User: The target is [Ribosomal protein bS18]-alanine N-acetyltransferase from Desulfuromonadia: MTEGDLDEVLQIESDSFPRPWTRDHFVAELASPRSFPVVARSPGGLVAGYICPTLLFDEGEILDVAVRRDFRGQGIGALLVTHAVAELAGRGARAVHLEVRVSNISARTLYRRLGFIETGRRPGYYENGEDAVLMTYSIDEGEDSPHAV

The starting design is a 67-residue minibinder: NSEKYRVEVEPFPSHAGPRYPVVLIDNETGEELAAAIVSDREVEFHRFELLNPEQAAILLEAVRRVR

Co-folded model of the target and the binder:
Amino acid sequence: MTEGDLDEVLQIESDSFPRPWTRDHFVAELASPRSFPVVARSPGGLVAGYICPTLLFDEGEILDVAVRRDFRGQGIGALLVTHAVAELAGRGARAVHLEVRVSNISARTLYRRLGFIETGRRPGYYENGEDAVLMTYSIDEGEDSPHAV
Amino acid sequence: NSEKYRVEVEPFPSHAGPRYPVVLIDNETGEELAAAIVSDREVEFHRFELLNPEQAAILLEAVRRVR
């Protein structure tokens, strides 16, 4: 992701969330030494989706992920999450955490299929009083990377 | 030694409201020692149990200033 992507990213963000991130939030993520935002592009060069992972010590977190409406249902979300988990693992993460609305059944199903496990719940977490589900992916040390030390 | 440690604070965006990681860093080694993620509802500590009393006091003071 670069600053040149942000107009397209903000369009997807505004369409995807009732409380979207601002441009300044994405600029801060691009500048952060702990974060590495990534875009998925269509063959036509359009931003099809994005993911914002961060690493604090050995714990990764997916802060944001979205797919443009007309590109949904094509496995782009799975591609983005799988890429972010692999990148976090290569940076020394031992776990990857995320938060998802309890009502977001498709995302929760996707995360379970990718190996995330529900590890908790935060009551009244979102702006509408909806609970969040906490999900965690555990990264095995030394088995999945010949470069692991 | 005048400054052994520093604290970095960066905005941590969230769809549920702002979060502020407060990170304690060893100035000599550049190592990130511990952190606290501060929000409207809670403070979430990472590696706080590994800190000595001086380090813990510096991190807790920085957390107090963010709130």

Where do they meet?

Model: The target offers aromatic and aliphatic side chains (F17, W21, L56, F57, L63, Y125, Y126), acids (E13, E29, E61, D64, E99) and the basic R34. The binder covers them with its strands and a loop running from F12 to R19. All structures and binding effects here are computed, not measured. Each step is compared with the incumbent, the best design so far.

User: Binder E32 forms a salt bridge with target R34 and rests on F57. Could E32D boost predicted binding?

Model: No, binding is expected to stay level. D32 keeps both contacts, so the shorter acid apparently reaches far enough. The starting design remains the incumbent.

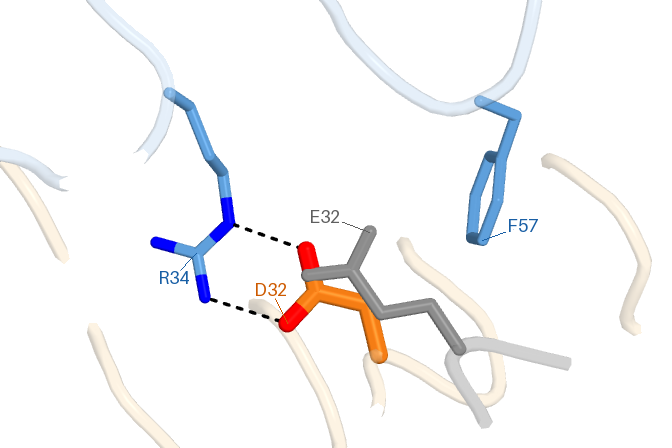
E32D beside target R34 and F57, with the old side chain gray, the new one orange and target residues blue. Here and below, any dashes link polar atoms that lie close in one sampled model; the text goes by what most predictions agree on, which may be fewer bonds.

User: Is E32Q, which removes the charge from that salt bridge, predicted to bind weaker or stronger?

Model: Probably neither, so it is not kept. Q32 hydrogen-bonds to target R34 and still lies on F57, suggesting that a neutral polar partner suffices.

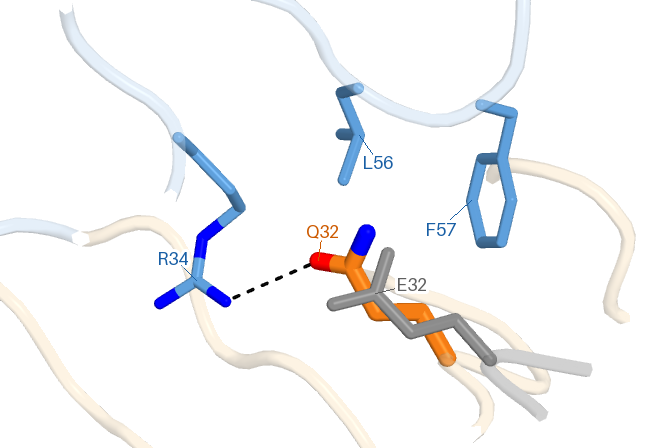
E32Q with target R34, L56 and F57.

User: Binder H15 hydrogen-bonds to target E13 and nestles against F17, W21 and D64. Binder R19 pairs with target E61, and binder R41 bonds to the target's G124 backbone. What is expected of H15I+R19K+R41Y?

Model: Diminished binding is predicted. The binder has no reliable modelled placement, so there are no new contacts to read, and no single swap can be blamed.

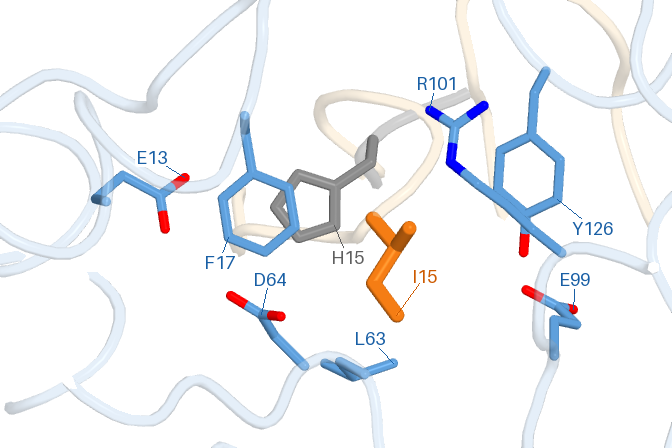
H15I amid target E13, F17, L63, D64, E99, R101 and Y126.

User: Binder G17 grazes target R19, binder V23 grazes R34 and L56, and binder R47 lies on F57 while pairing with D58. Could G17Y+V23L+R47I strengthen predicted binding?

Model: No, it is predicted to reduce binding, and again the placement is uncertain. Added bulk or the removed charge could be responsible.

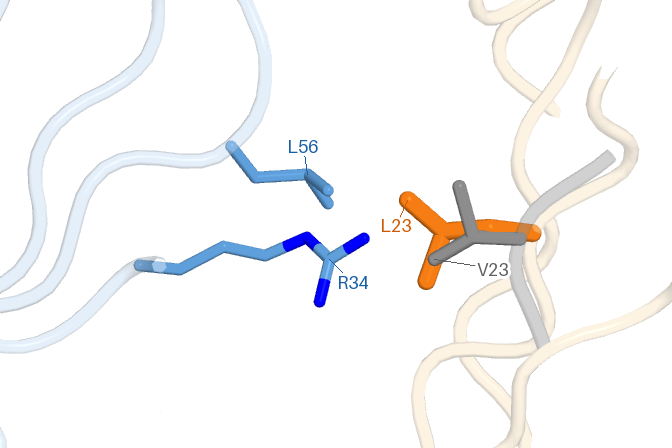
V23L near target R34 and L56.

User: Binder S14 only brushes target W21 and Y125. Is S14T expected to bind weaker or stronger?

Model: Roughly equally, by prediction, so the incumbent stands. T14 is just as peripheral, and its extra methyl seems to find little to touch.

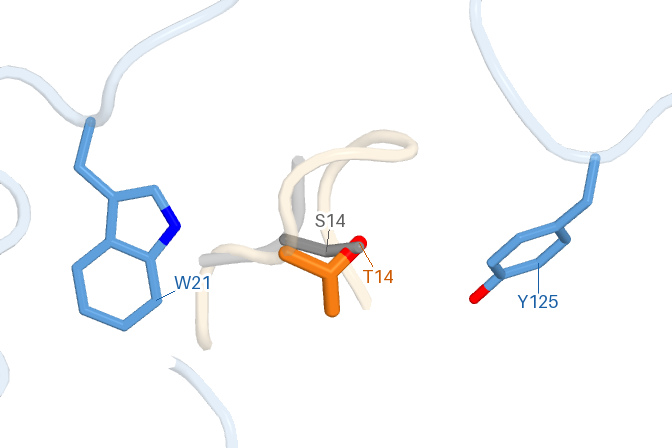
S14T with target W21 and Y125.

User: Binder F12 sits against target T54 and L63, E32 pairs with target R34, and the binder's own E61, in its helix, has no lasting contact. What should F12H+E32D+E61A do?

Model: It is predicted to improve binding, and becomes the incumbent. H12 stays on target L63 and hydrogen-bonds to E29, while binder P13's backbone bonds to W21. A polar ring may suit this acid-lined spot. E32D alone is neutral, which points toward the other swaps, but neither is isolated.

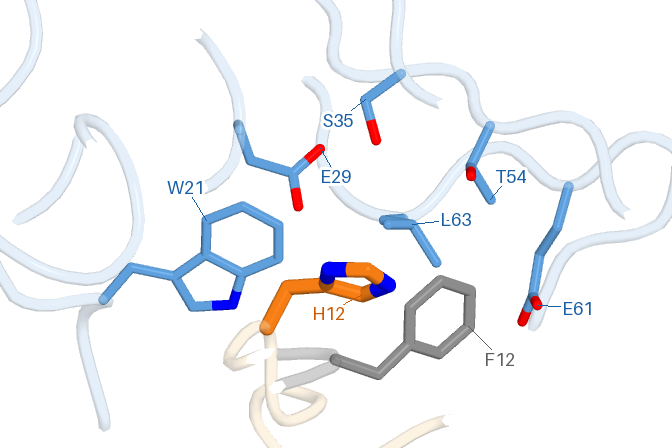
F12H among target W21, E29, S35, T54, E61 and L63.

User: Binder V23 now leans on target R34. Could V23T boost predicted binding?

Model: No, it is expected to weaken it. T23 leans on R34 too, so the contacts don't explain the loss. Valine stays.

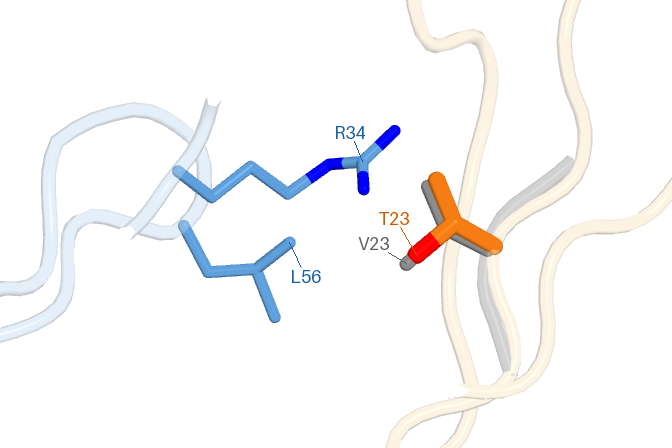
V23T with target R34 and L56.

User: Binder P21, in the second strand, has no consistent target contact. Is P21K predicted to bind weaker or stronger?

Model: Much stronger, by prediction, making it the incumbent. K21 hydrogen-bonds to target T54. Binder H12 switches its hydrogen bond from target E29 to E61, binder R19 adds a salt bridge to E99, and binder R41 settles on Y125, though P13's backbone bond goes. Replacing proline restores a backbone NH and may let the strand and adjoining loop seat better.

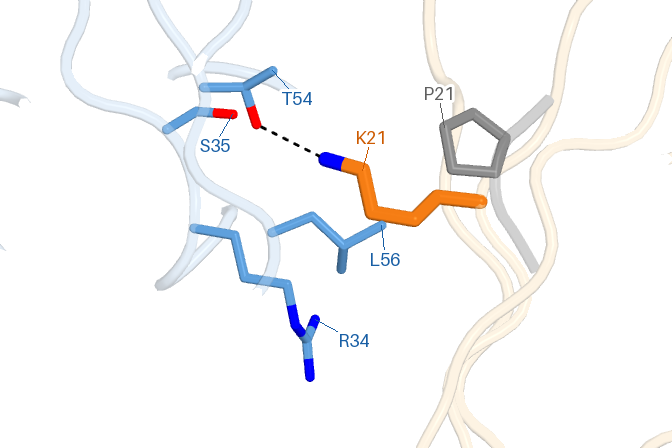
P21K near target R34, S35, T54 and L56.

User: Binder E8 pairs with target R34, and binder R19 with target E61 and E99. What is the expected outcome of E8N+R19A?

Model: Greatly diminished binding is predicted. Neither new residue holds a contact, and the binder docks differently. These salt bridges plausibly help orient it, though their shares can't be separated here.

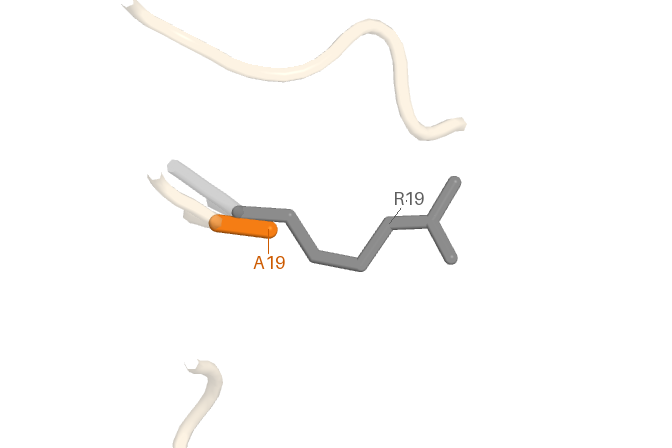
R19A in superimposed binders, with no target residue near enough to draw.

User: Binder A16 rests on target Y125 and Y126, and binder P18 skims target R19. Could A16H+P18G improve predicted binding?

Model: No, it is expected to reduce it. H16 keeps both tyrosines and adds hydrogen bonds to target Y125 and, through backbone, target R19. However, G18 makes no steady contact and binder R41 leaves Y125. Glycine may loosen the loop enough to outweigh the new bonds.

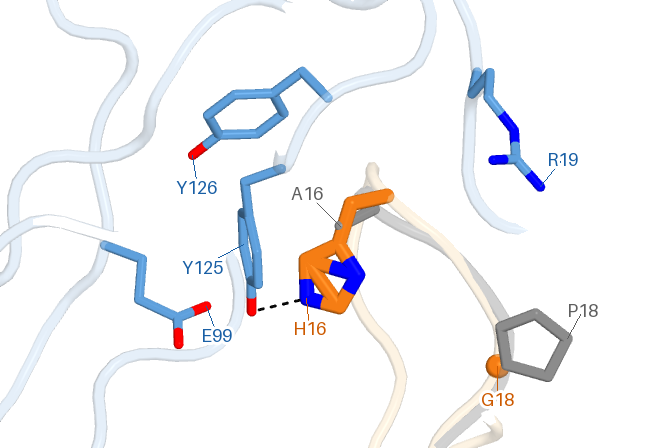
A16H+P18G with target R19, E99, Y125 and Y126.

User: Binder E8 pairs with target R34, and H15 fills the pocket of target E13, F17, W21 and D64. Is E8V+H15A expected to bind weaker or stronger?

Model: Far weaker, the prediction says. V8 loses the salt bridge, A15 touches only target Y126, and the binder shifts. Two anchors seem to go at once.

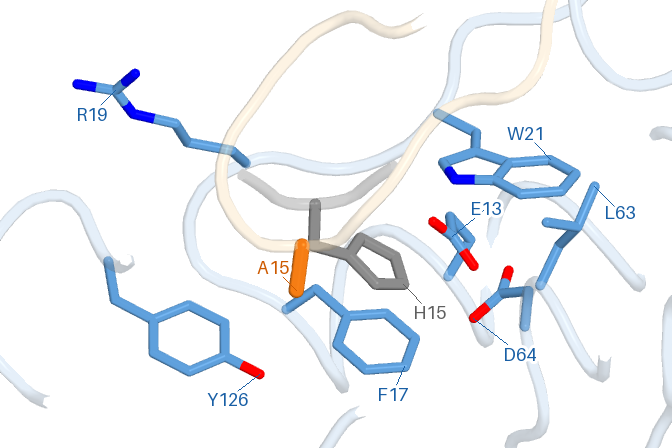
H15A with target E13, F17, R19, W21, L63, D64 and Y126.

User: What is expected of A16V, where the binder meets target Y125 and Y126?

Model: Predicted binding is about unchanged, so alanine stays. V16 lies against both rings, which seem to tolerate a little more bulk without rewarding it.

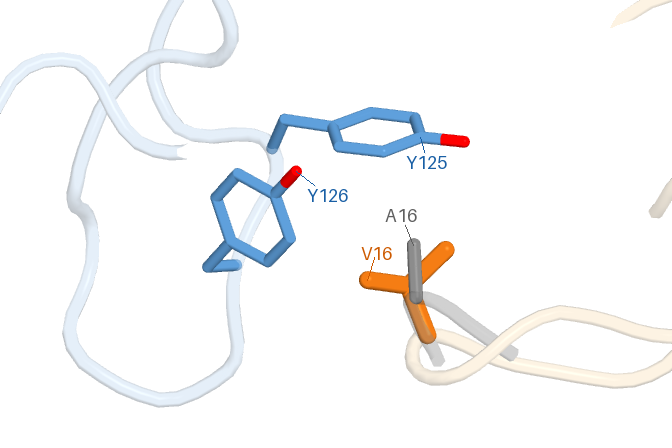
A16V against target Y125 and Y126.

User: Binder E42 forms a salt bridge with target R122, while A57, in the binder's helix, has no lasting contact. Could E42G+A57E boost predicted binding?

Model: Yes, it likely does, and both swaps join the incumbent. Neither new residue holds a target contact, although binder P13 regains its contact with target E29. That hardly explains the gain, but the R122 bridge looks dispensable.

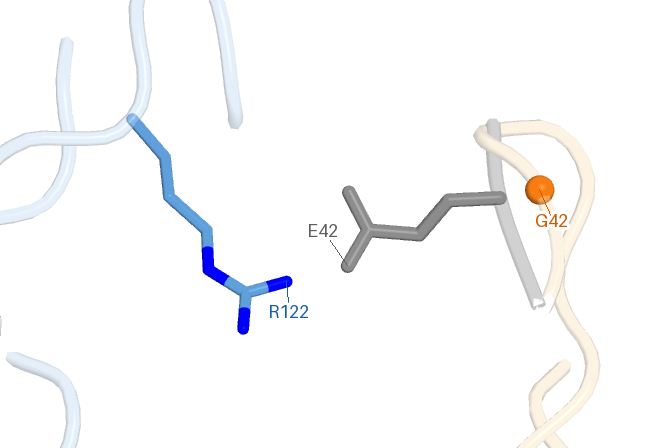
E42G near target R122.

User: Is R19G, at the binder arginine bridging target E61 and E99, predicted to bind weaker or stronger?

Model: Weaker, as modelled. G19 loses both salt bridges, and binder P13 slips off target E29. This lone swap suggests that the acid pair wants a long, positive side chain.

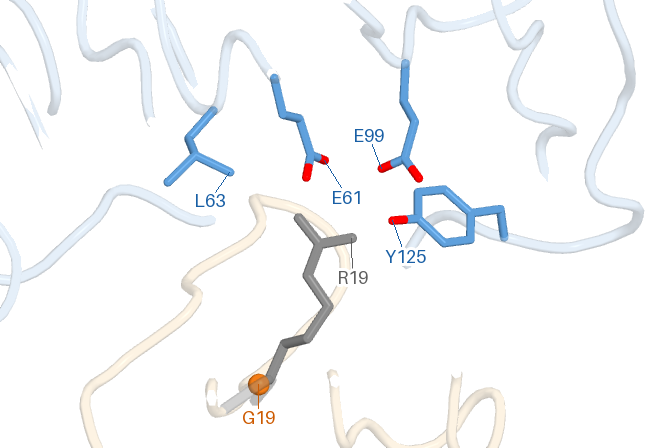
R19G with target E61, L63, E99 and Y125.

User: Binder G17 lightly touches target R19, and binder D32 pairs with R34 beside F57. What should G17Q+D32Y do?

Model: It is expected to diminish binding. Q17 only skims target R19 and Y125. Y32 lies on R34 and F57, with a hydrogen bond replacing the salt bridge. Binder K21 ends up near target R34, so repulsion between like charges may contribute.

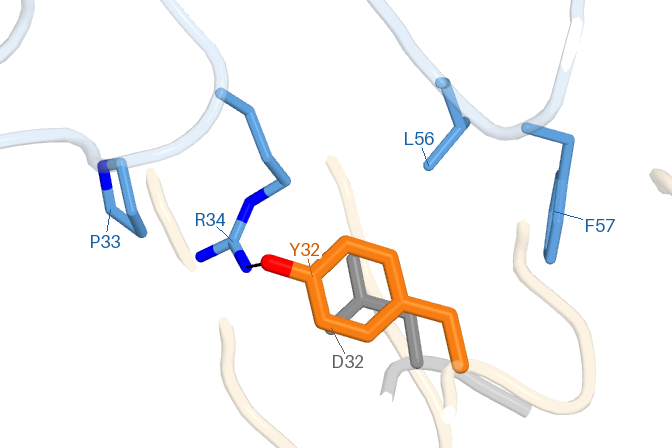
D32Y with target P33, R34, L56 and F57.

User: Binder H15 occupies its pocket by target E13, S39 has no stable contact, and R41 rests on target Y125. Could H15Q+S39P+R41A strengthen predicted binding?

Model: No, it is expected to weaken it greatly. Q15 keeps only target F17, and neither P39 nor A41 holds a contact. The poorly filled pocket is one suspect, and proline in a strand is another.

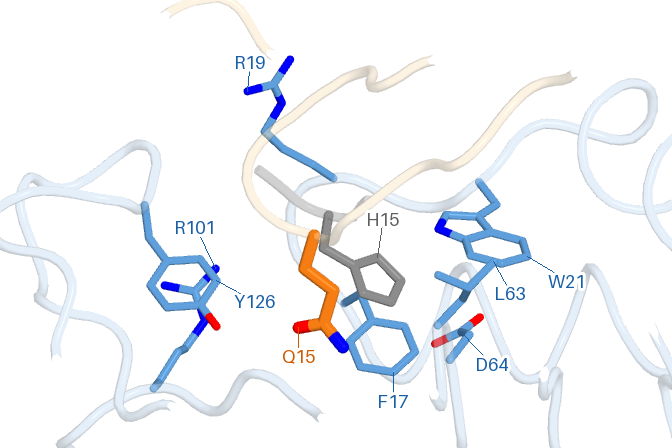
H15Q with target F17, R19, W21, L63, D64, R101 and Y126.

User: Binder H15's ring touches target E13, F17, W21 and D64. Is H15L alone expected to bind weaker or stronger?

Model: Much weaker, by prediction. L15 retains only F17, and binder R19 loses its bridge to target E99. The pocket seems to need a flat ring that also hydrogen-bonds, which fits the losing designs with isoleucine, alanine or glutamine here.

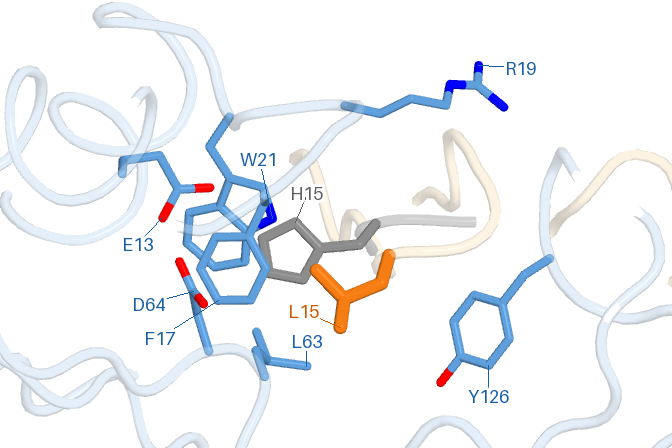
H15L with target E13, F17, R19, W21, L63, D64 and Y126.

User: Binder D32 pairs with target R34 and touches F57, which binder L33 just grazes. What is expected of D32I+L33V?

Model: Diminished binding is predicted. V33 still grazes F57, and I32 lies against R34 and F57 without any polar bond. Binder V23 leaves R34 and K21 approaches its positive charge. Since glutamine is tolerated at 32, added hydrophobicity may matter more than lost charge, though L33V clouds that reading.

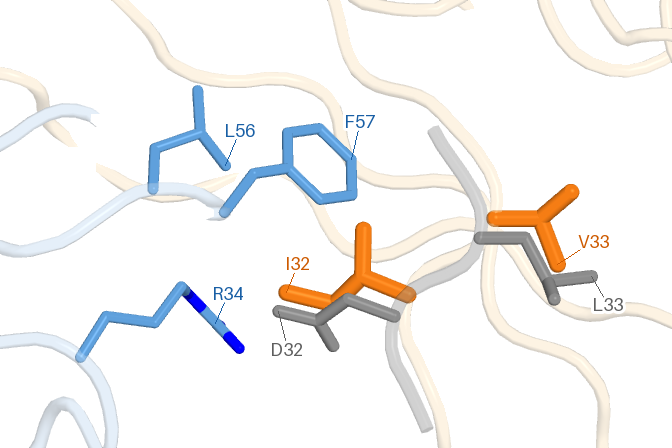
D32I+L33V with target R34, L56 and F57.

User: Which design comes out best?

Model: The one carrying F12H+P21K+E32D+E42G+A57E+E61A, predicted to bind far better than the start, with a confidently modelled interface: NSEKYRVEVEPHPSHAGPRYKVVLIDNETGEDLAAAIVSDRGVEFHRFELLNPEQAEILLAAVRRVR

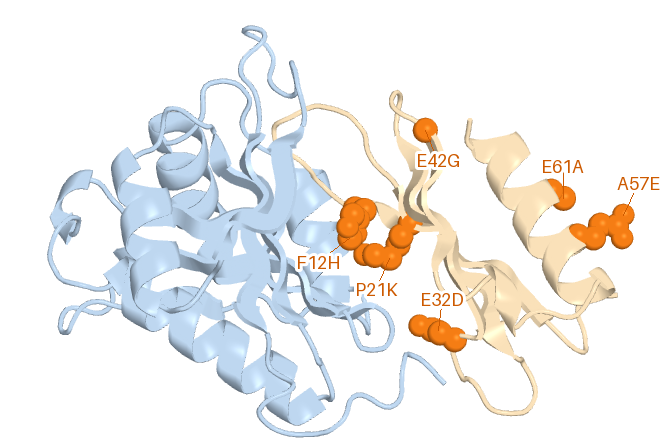
The final complex, with the target pale blue, the binder pale orange and changed side chains as orange spheres.

User: What does this target want from a binder?

Model: The predictions favor histidine at binder position 15, against target F17 and W21 and bonded to E13, and arginine at 19, bridging target E61 and E99. Nearby, binder H12 bonds to target E61, P13 lies on W21, H25 and E29, and alanine or valine at 16 covers Y125 and Y126.

Target R34 is met by binder E8 and E10, valine at 23, and an acid or amide at 32. Binder A35, H46 and R47 cover the patch formed by target L56 and F57. Lysine is strongly favored over proline at 21, perhaps indirectly, since its bond to target T54 does not persist in the final model.

The predictions argue against replacing H15, stripping R19 of its side chain, or putting threonine at 23. More tentatively, because those swaps come in combinations, they disfavor removing the acid at 8, glycine at 18, and tyrosine or isoleucine at 32.